# Designing a nanobody against Rhodosorus marinus profilin

The target is profilin from Rhodosorus marinus: MGGKDPKLEKKLIAAASDWKRAVVFTEEKVLASNWEVQISDLKPFCTAFRDRDATIAAGFDLQADHFDVNRWHDDYSPMLANGRRGDALSGEGIALAKMGTTFVLVTFTYPVVSALAMSQLRDFCRAEFSS

The starting nanobody, numbered sequentially along its chain: DVQLVESGGGSVQAGGSLRLSCAASGRTSSIDAVAWFRQAPGKEREFVVAIERSDGFISYADSVKGRFTISVDNAKDTVYLQMNSLKPEDTAVYYCAAYTVDMDAEGDSQYWGLGTQVTVSS

The predicted pose of the binder on its target:
Amino acid sequence: MGGKDPKLEKKLIAAASDWKRAVVFTEEKVLASNWEVQISDLKPFCTAFRDRDATIAAGFDLQADHFDVNRWHDDYSPMLANGRRGDALSGEGIALAKMGTTFVLVTFTYPVVSALAMSQLRDFCRAEFSS
Amino acid sequence: DVQLVESGGGSVQAGGSLRLSCAASGRTSSIDAVAWFRQAPGKEREFVVAIERSDGFISYADSVKGRFTISVDNAKDTVYLQMNSLKPEDTAVYYCAAYTVDMDAEGDSQYWGLGTQVTVSS
């Protein structure tokens, strides 16, 4: 069984054609995802936007993968942060969005650059979670 | 909008050099990344190199690493691709792509030039 919202999951998978891993979640549960992920893997991301300097210093840990965080936008909606691991050809980018109580986390590889992934994530959040 | 115009393509013998330019106009202050792609006849478009403004990161495809160098002239809103030690397999149309991030606006976030032909003879 996938996430708890099949309609949202279909939309996430359609939007994720350029993404490697994608998940929509709250502090309590996974709402949609395209890979095996538990809410316990994601809870550390729920506090990421509370302290910019601490988050940048710690980076993001997704399951076994560590990403350096190097871009931060917390004065817009959704709030957005972005990081990277590895080199450009074998590495992977990560982006986290927070809109209200909902989070969306994606990873991506080349040829998807960070600016494209961030824009796609912003547009997805605004389309799906705006009031 | 952003408009991109590539130039500097041409024909060269293997081992030679060419310098491509990608001149940007329009909303150039919103550009956050520039990439070069290439497409040989009958093949899919492939990544060559990107430069990301947000963290200064430059990423080269393995096939060009050590031979190609990307650089930026911000005063001219122009990105360059210096191509050295050219091989026949570098023959392709080279495209420049620019990516914008504007958190408060709707619109396109990816722009492409029309391309410039590079031909490398053995």

All structures and binding changes here are a model's predictions, not experimental observations.

## The CDR loops and the target surface around V113

Q: What does Y99V do in the binder's CDR3?

A: It is predicted to diminish binding. Binder Y99 rests against target V113 and L116, and with valine there the model cannot place the nanobody reliably. Valine is hydrophobic but much shorter, so reach or ring area probably matters on this nonpolar patch.

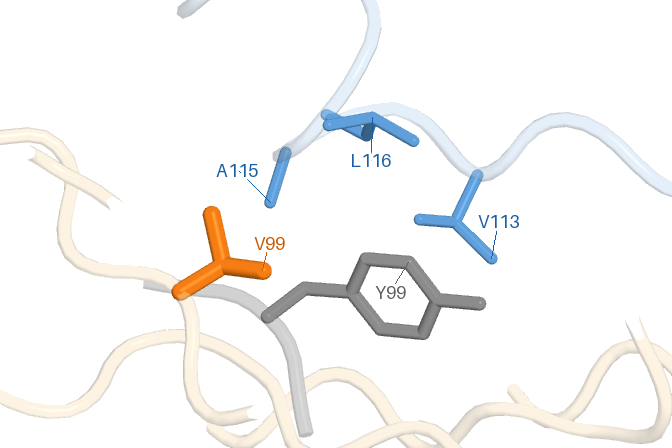
Y99V is shown near target V113, A115 and L116, with the old side chain gray, the new one orange and target residues blue. Here and below, any dashes link polar atoms that lie close in one sampled model; the description keeps to bonds found in a majority of the models.

Q: How does A50G+S54T fare in CDR2?

A: This variant is less likely to bind, by the model. Binder A50 only grazes target V113, while binder S54 hydrogen-bonds to target R71. Glycine may loosen the backbone, and threonine keeps a hydroxyl but adds a methyl that could crowd it. No dependable pose emerges, and either mutation could be responsible.

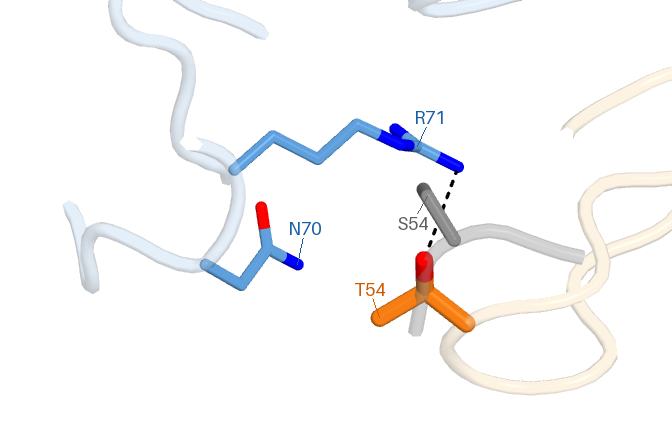
S54T is shown with target N70 and R71.

Q: What follows from F57V+Y99R, in CDR2 and CDR3?

A: The predicted effect is negative. Binder F57 lies against target R84, D87 and A88, and valine offers less surface than its ring. Arginine at 99 would bring a charge to the greasy pair of target V113 and L116. Both are plausible costs, but the variant's placement is too uncertain to check either.

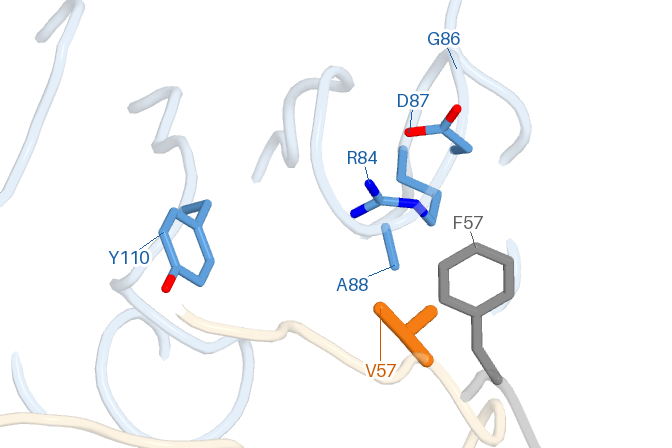
F57V is shown among target R84, G86, D87, A88 and Y110.

Q: What happens with D32G in CDR1?

A: The result is a predicted loss. Binder D32 forms a salt bridge with target R71 and touches A115. Glycine has no side chain to do either, and the model no longer settles on a binding position. The charge pair probably helps anchor the loop, though added flexibility could also contribute.

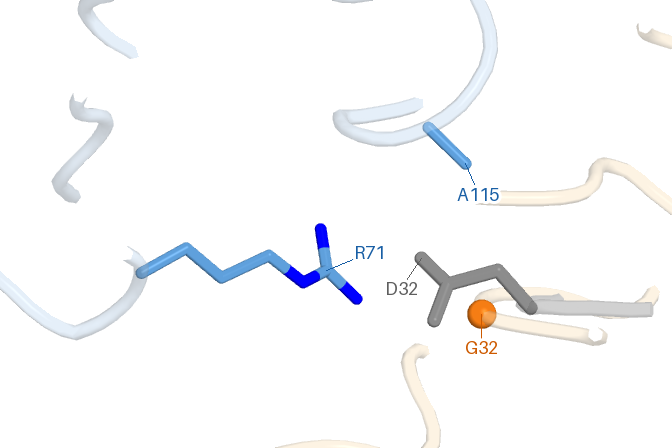
D32G is shown beside target R71 and A115.

Q: What about S59T+Y99H, in CDR2 and CDR3?

A: The pair is predicted to be damaging. Binder S59 sits against target A88, where threonine would add a branch. Histidine keeps an aromatic ring at 99, but a smaller, more polar one that may cover target V113 and L116 less well. The complex is uncertain, and the effects cannot be separated. The starting nanobody remains the best design so far.

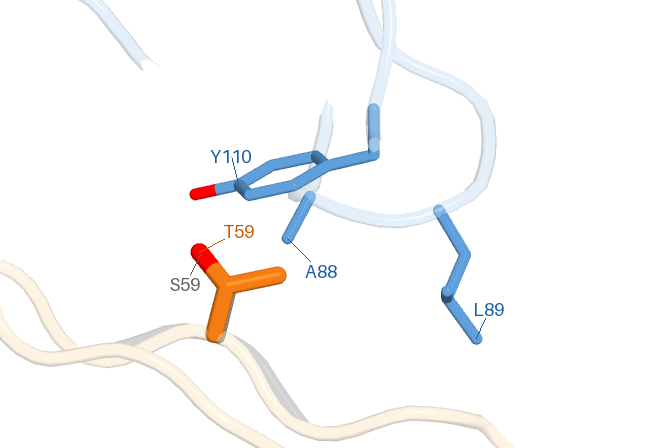
S59T is shown near target A88, L89 and Y110, with the variant laid onto the earlier design's pose.

## The binder's loops near target N70 and Y76

Q: What does D55Y+D104E do, in CDR2 and CDR3?

A: It is predicted to boost binding greatly, and both mutations carry forward. Binder D55 hydrogen-bonds to target N70, whereas Y55 has no consistent partner in this prediction. Binder D104 only brushes target Y76 and R126, while the longer E104 rests against Y76. Elsewhere, binder A50 gains contact with target Y110, and binder E52 gains a hydrogen bond to it. The nanobody may seat itself better overall, but the local contacts do not explain so large a gain, and neither mutation can be credited alone.

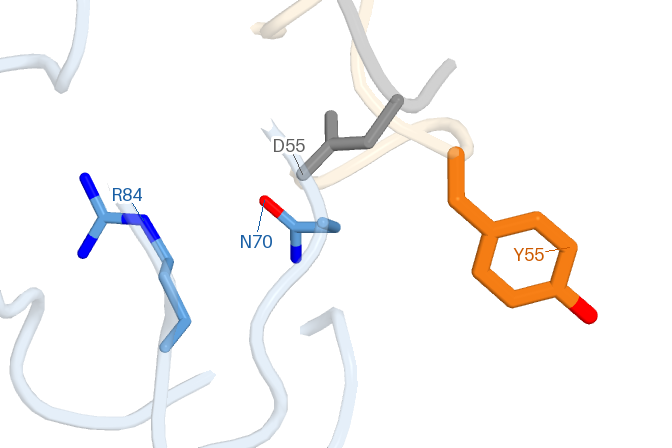
D55Y is shown with target N70 and R84.

Q: How does S54G+Y99G fare, in the same two loops?

A: It brings a large predicted loss. In the best design so far, binder S54 makes only glancing contact with target N70 and R71, while binder Y99 still covers target V113 and L116. Glycine removes both side chains, and no trustworthy pose results. The missing ring is the likelier cause, given Y99V, though position 54 may contribute.

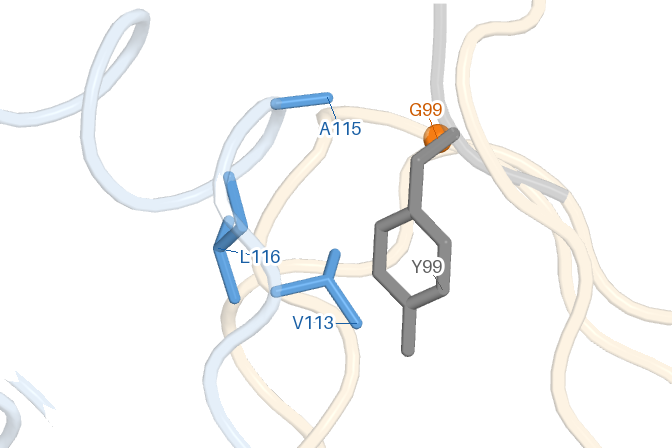
Y99G is shown near target V113, A115 and L116, with the variant laid onto the earlier design's pose.

Q: What is the effect of M103E in CDR3?

A: The variant is far less likely to bind, by the model. Binder M103 nestles among target Y76, L80, M118 and R122, with backbone hydrogen bonds to Y76 and R126. With glutamate, the model finds no convincing arrangement. Burying a carboxylate in this largely hydrophobic pocket is probably costly, even with arginines nearby.

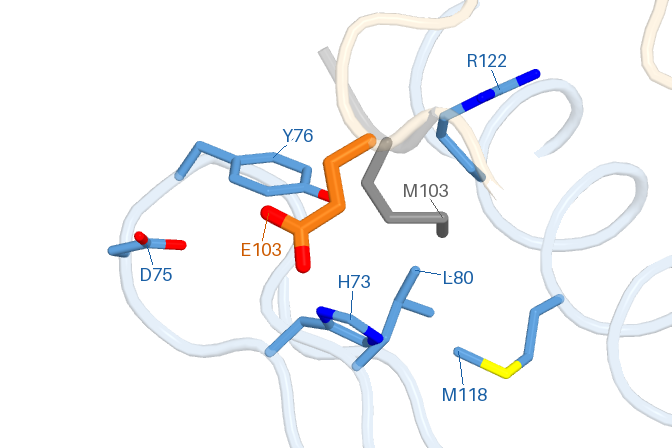
M103E is shown among target H73, D75, Y76, L80, M118 and R122, with the variant laid onto the earlier design's pose.

## CDR2 beside target R84 and Y110

Q: What comes of E52W+S59M in CDR2?

A: The predicted effect is strongly negative. Binder E52 forms a salt bridge with target R84, hydrogen-bonds to Y110 and to both the side chain and backbone of S114, and touches V113. Bulky, uncharged tryptophan cannot reproduce that network. Binder S59 now lies against target Y110, where methionine might crowd it. The variant's position is unresolved, leaving each mutation's share unknown.

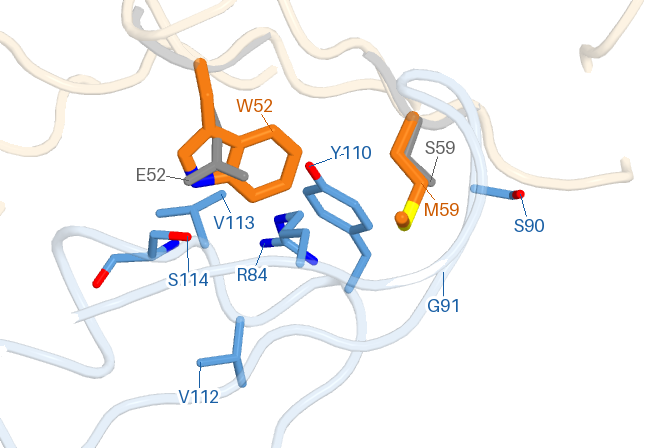
E52W+S59M is shown near target R84, S90, Y110, V113 and S114, with the variant laid onto the earlier design's pose.

Q: And E52Y on its own?

A: It is predicted to diminish binding sharply. Tyrosine can hydrogen-bond, but it lacks the charge that pairs binder E52 with target R84 and needs more room beside target Y110 and S114. The model again cannot place the binder with confidence. Both aromatic replacements suggest that this site prefers a compact acidic group.

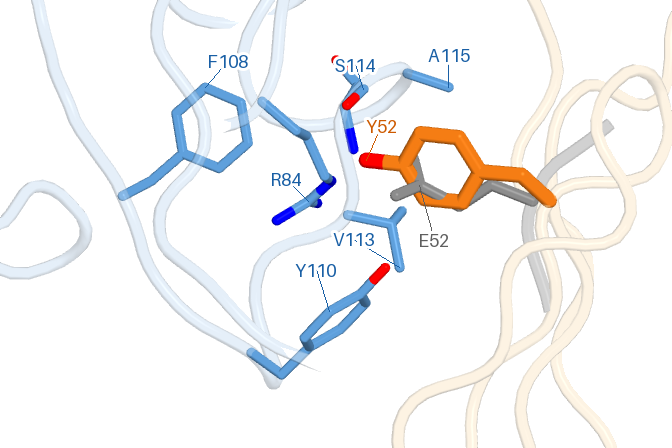
E52Y is shown near target R84, F108, Y110, V113, S114 and A115, with the variant laid onto the earlier design's pose.

## The loops along the target's helix and nearby strands

Q: What does V101Y+M103Y do in CDR3?

A: It is predicted to be tolerated, with little change, and is not carried forward. Binder V101 touches target A115, and Y101 also reaches H73 and M118. Binder Y103 keeps methionine's contacts with target Y76 and L80 and the backbone bond to R126, but trades M118 and R122 for H73. It also hydrogen-bonds to the backbone of target Y76 and P78.

Elsewhere, binder Y55 meets target S114, and binder E104 hydrogen-bonds to target Y76. The pocket seems to accept large uncharged residues, but extra contacts need not mean stronger predicted binding.

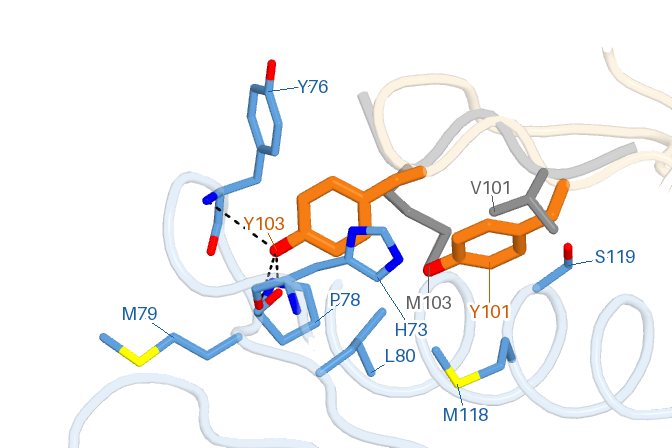
V101Y+M103Y is shown among target H73, Y76, P78, M79, L80, M118 and S119.

Q: How does S109G, further along CDR3, turn out?

A: It is predicted to be advantageous, and it joins the best design so far. Binder S109 only skims target L116 and S119, and G109 makes no lasting contact. Its neighbors, however, gain contacts. The backbones of binder A105 and G107 hydrogen-bond to target R126 and D123, respectively, and binder D108 meets target L116. Glycine's backbone freedom may let the loop settle along the helix.

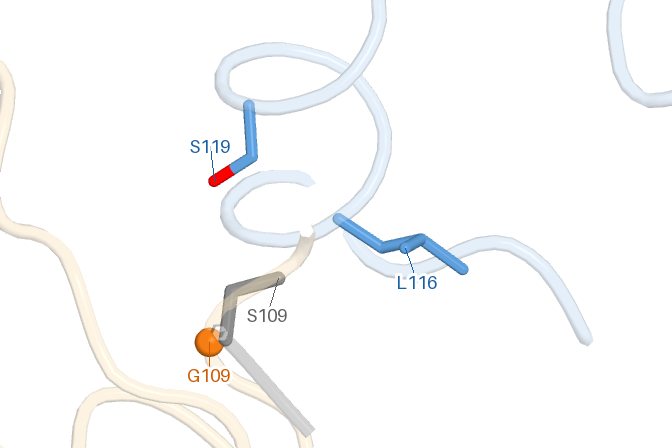
S109G is shown near target L116 and S119.

Q: What happens with Y55F+Y99M, in CDR2 and CDR3?

A: The variant is much less likely to bind, by the model. Binder Y55 by now leans on target N70 and R84, and phenylalanine removes a hydroxyl suited to those polar neighbors. Methionine at 99 is hydrophobic but offers target V113 and L116 no flat ring. No reliable pose is found. The loss fits the other replacements of Y99, although Y55F is not tested alone.

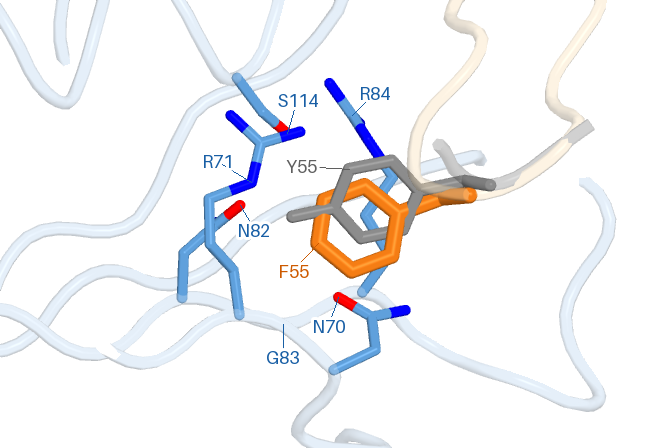
Y55F is shown near target N70, R71, N82, G83, R84 and S114, with the variant laid onto the earlier design's pose.

Q: What is the effect of E104D+Q110K in the binder's CDR3?

A: It is a predicted gain, and both mutations are kept. Binder position 104 returns to aspartate and still touches target Y76. Neither glutamine nor lysine at binder position 110 has a stable target contact, while binder F57 gains contact with target A88. These contacts leave the gain largely unexplained. The reversal does suggest that glutamate at 104 is not essential to the earlier improvement.

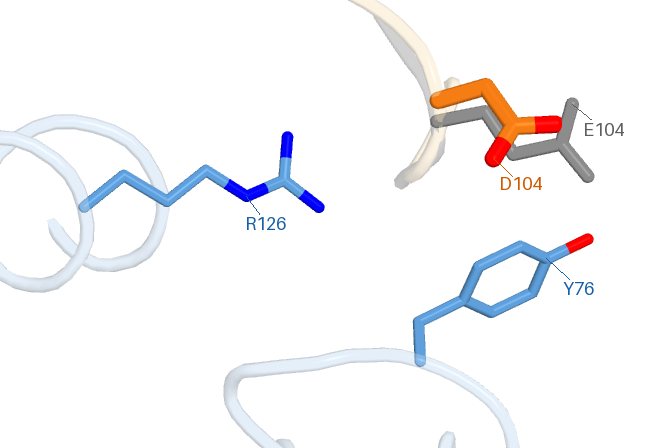
E104D is shown with target Y76 and R126.

Q: How does D102V fare in CDR3?

A: It is predicted to be highly damaging. Binder D102 hydrogen-bonds to target R122 through its backbone, which valine could in principle also do, yet the model loses a credible pose. That bond alone does not explain the result. Aspartate may support the loop's shape or complement the nearby positive charge.

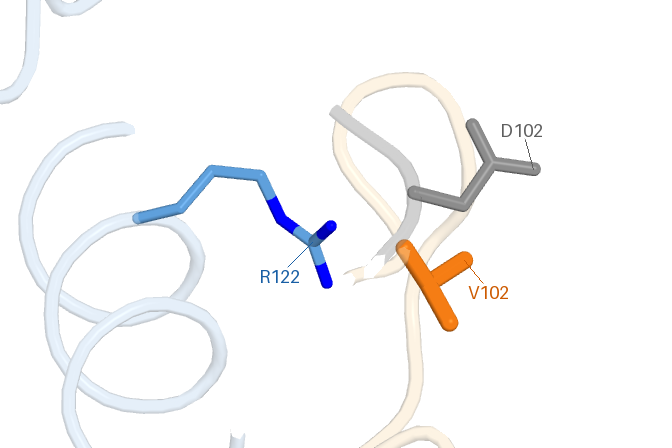
D102V is shown beside target R122.

## The interface as a whole

The best design overall carries D55Y+S109G+Q110K: DVQLVESGGGSVQAGGSLRLSCAASGRTSSIDAVAWFRQAPGKEREFVVAIERSYGFISYADSVKGRFTISVDNAKDTVYLQMNSLKPEDTAVYYCAAYTVDMDAEGDGKYWGLGTQVTVSS

By the model, it is far more likely to bind than the starting nanobody, though its predicted interface is only moderately confident.

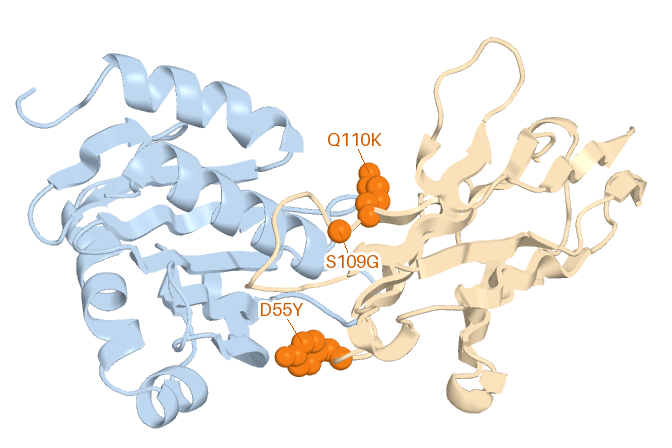
The final complex is shown with the target pale blue, the binder pale orange and the side chains that differ from the start as orange spheres.

The predictions favor acidic side chains at binder positions 32 and 52, paired with target R71 and R84. They favor tyrosine at binder 99 over target V113 and L116, and a large uncharged residue at binder 103, in the pocket by target Y76 and L80. Binder F47 and F57 provide aromatic surface against target Y110 and P111, and R84 and A88, respectively, though F47 is never varied and F57 never alone.

Along the target helix, the predictions favor aspartate at binder 102 and glycine at 109, with the CDR3 backbone bonding to target R122, D123 and R126. Binder Y55, which ends up hydrogen-bonded to target N70, and binder K110 both belong to favored variants, but neither effect is isolated.

The predictions argue against removing the acidic groups at binder 32, 52 or 102, shrinking or otherwise replacing the tyrosine at 99, and putting a negative charge into the pocket at 103.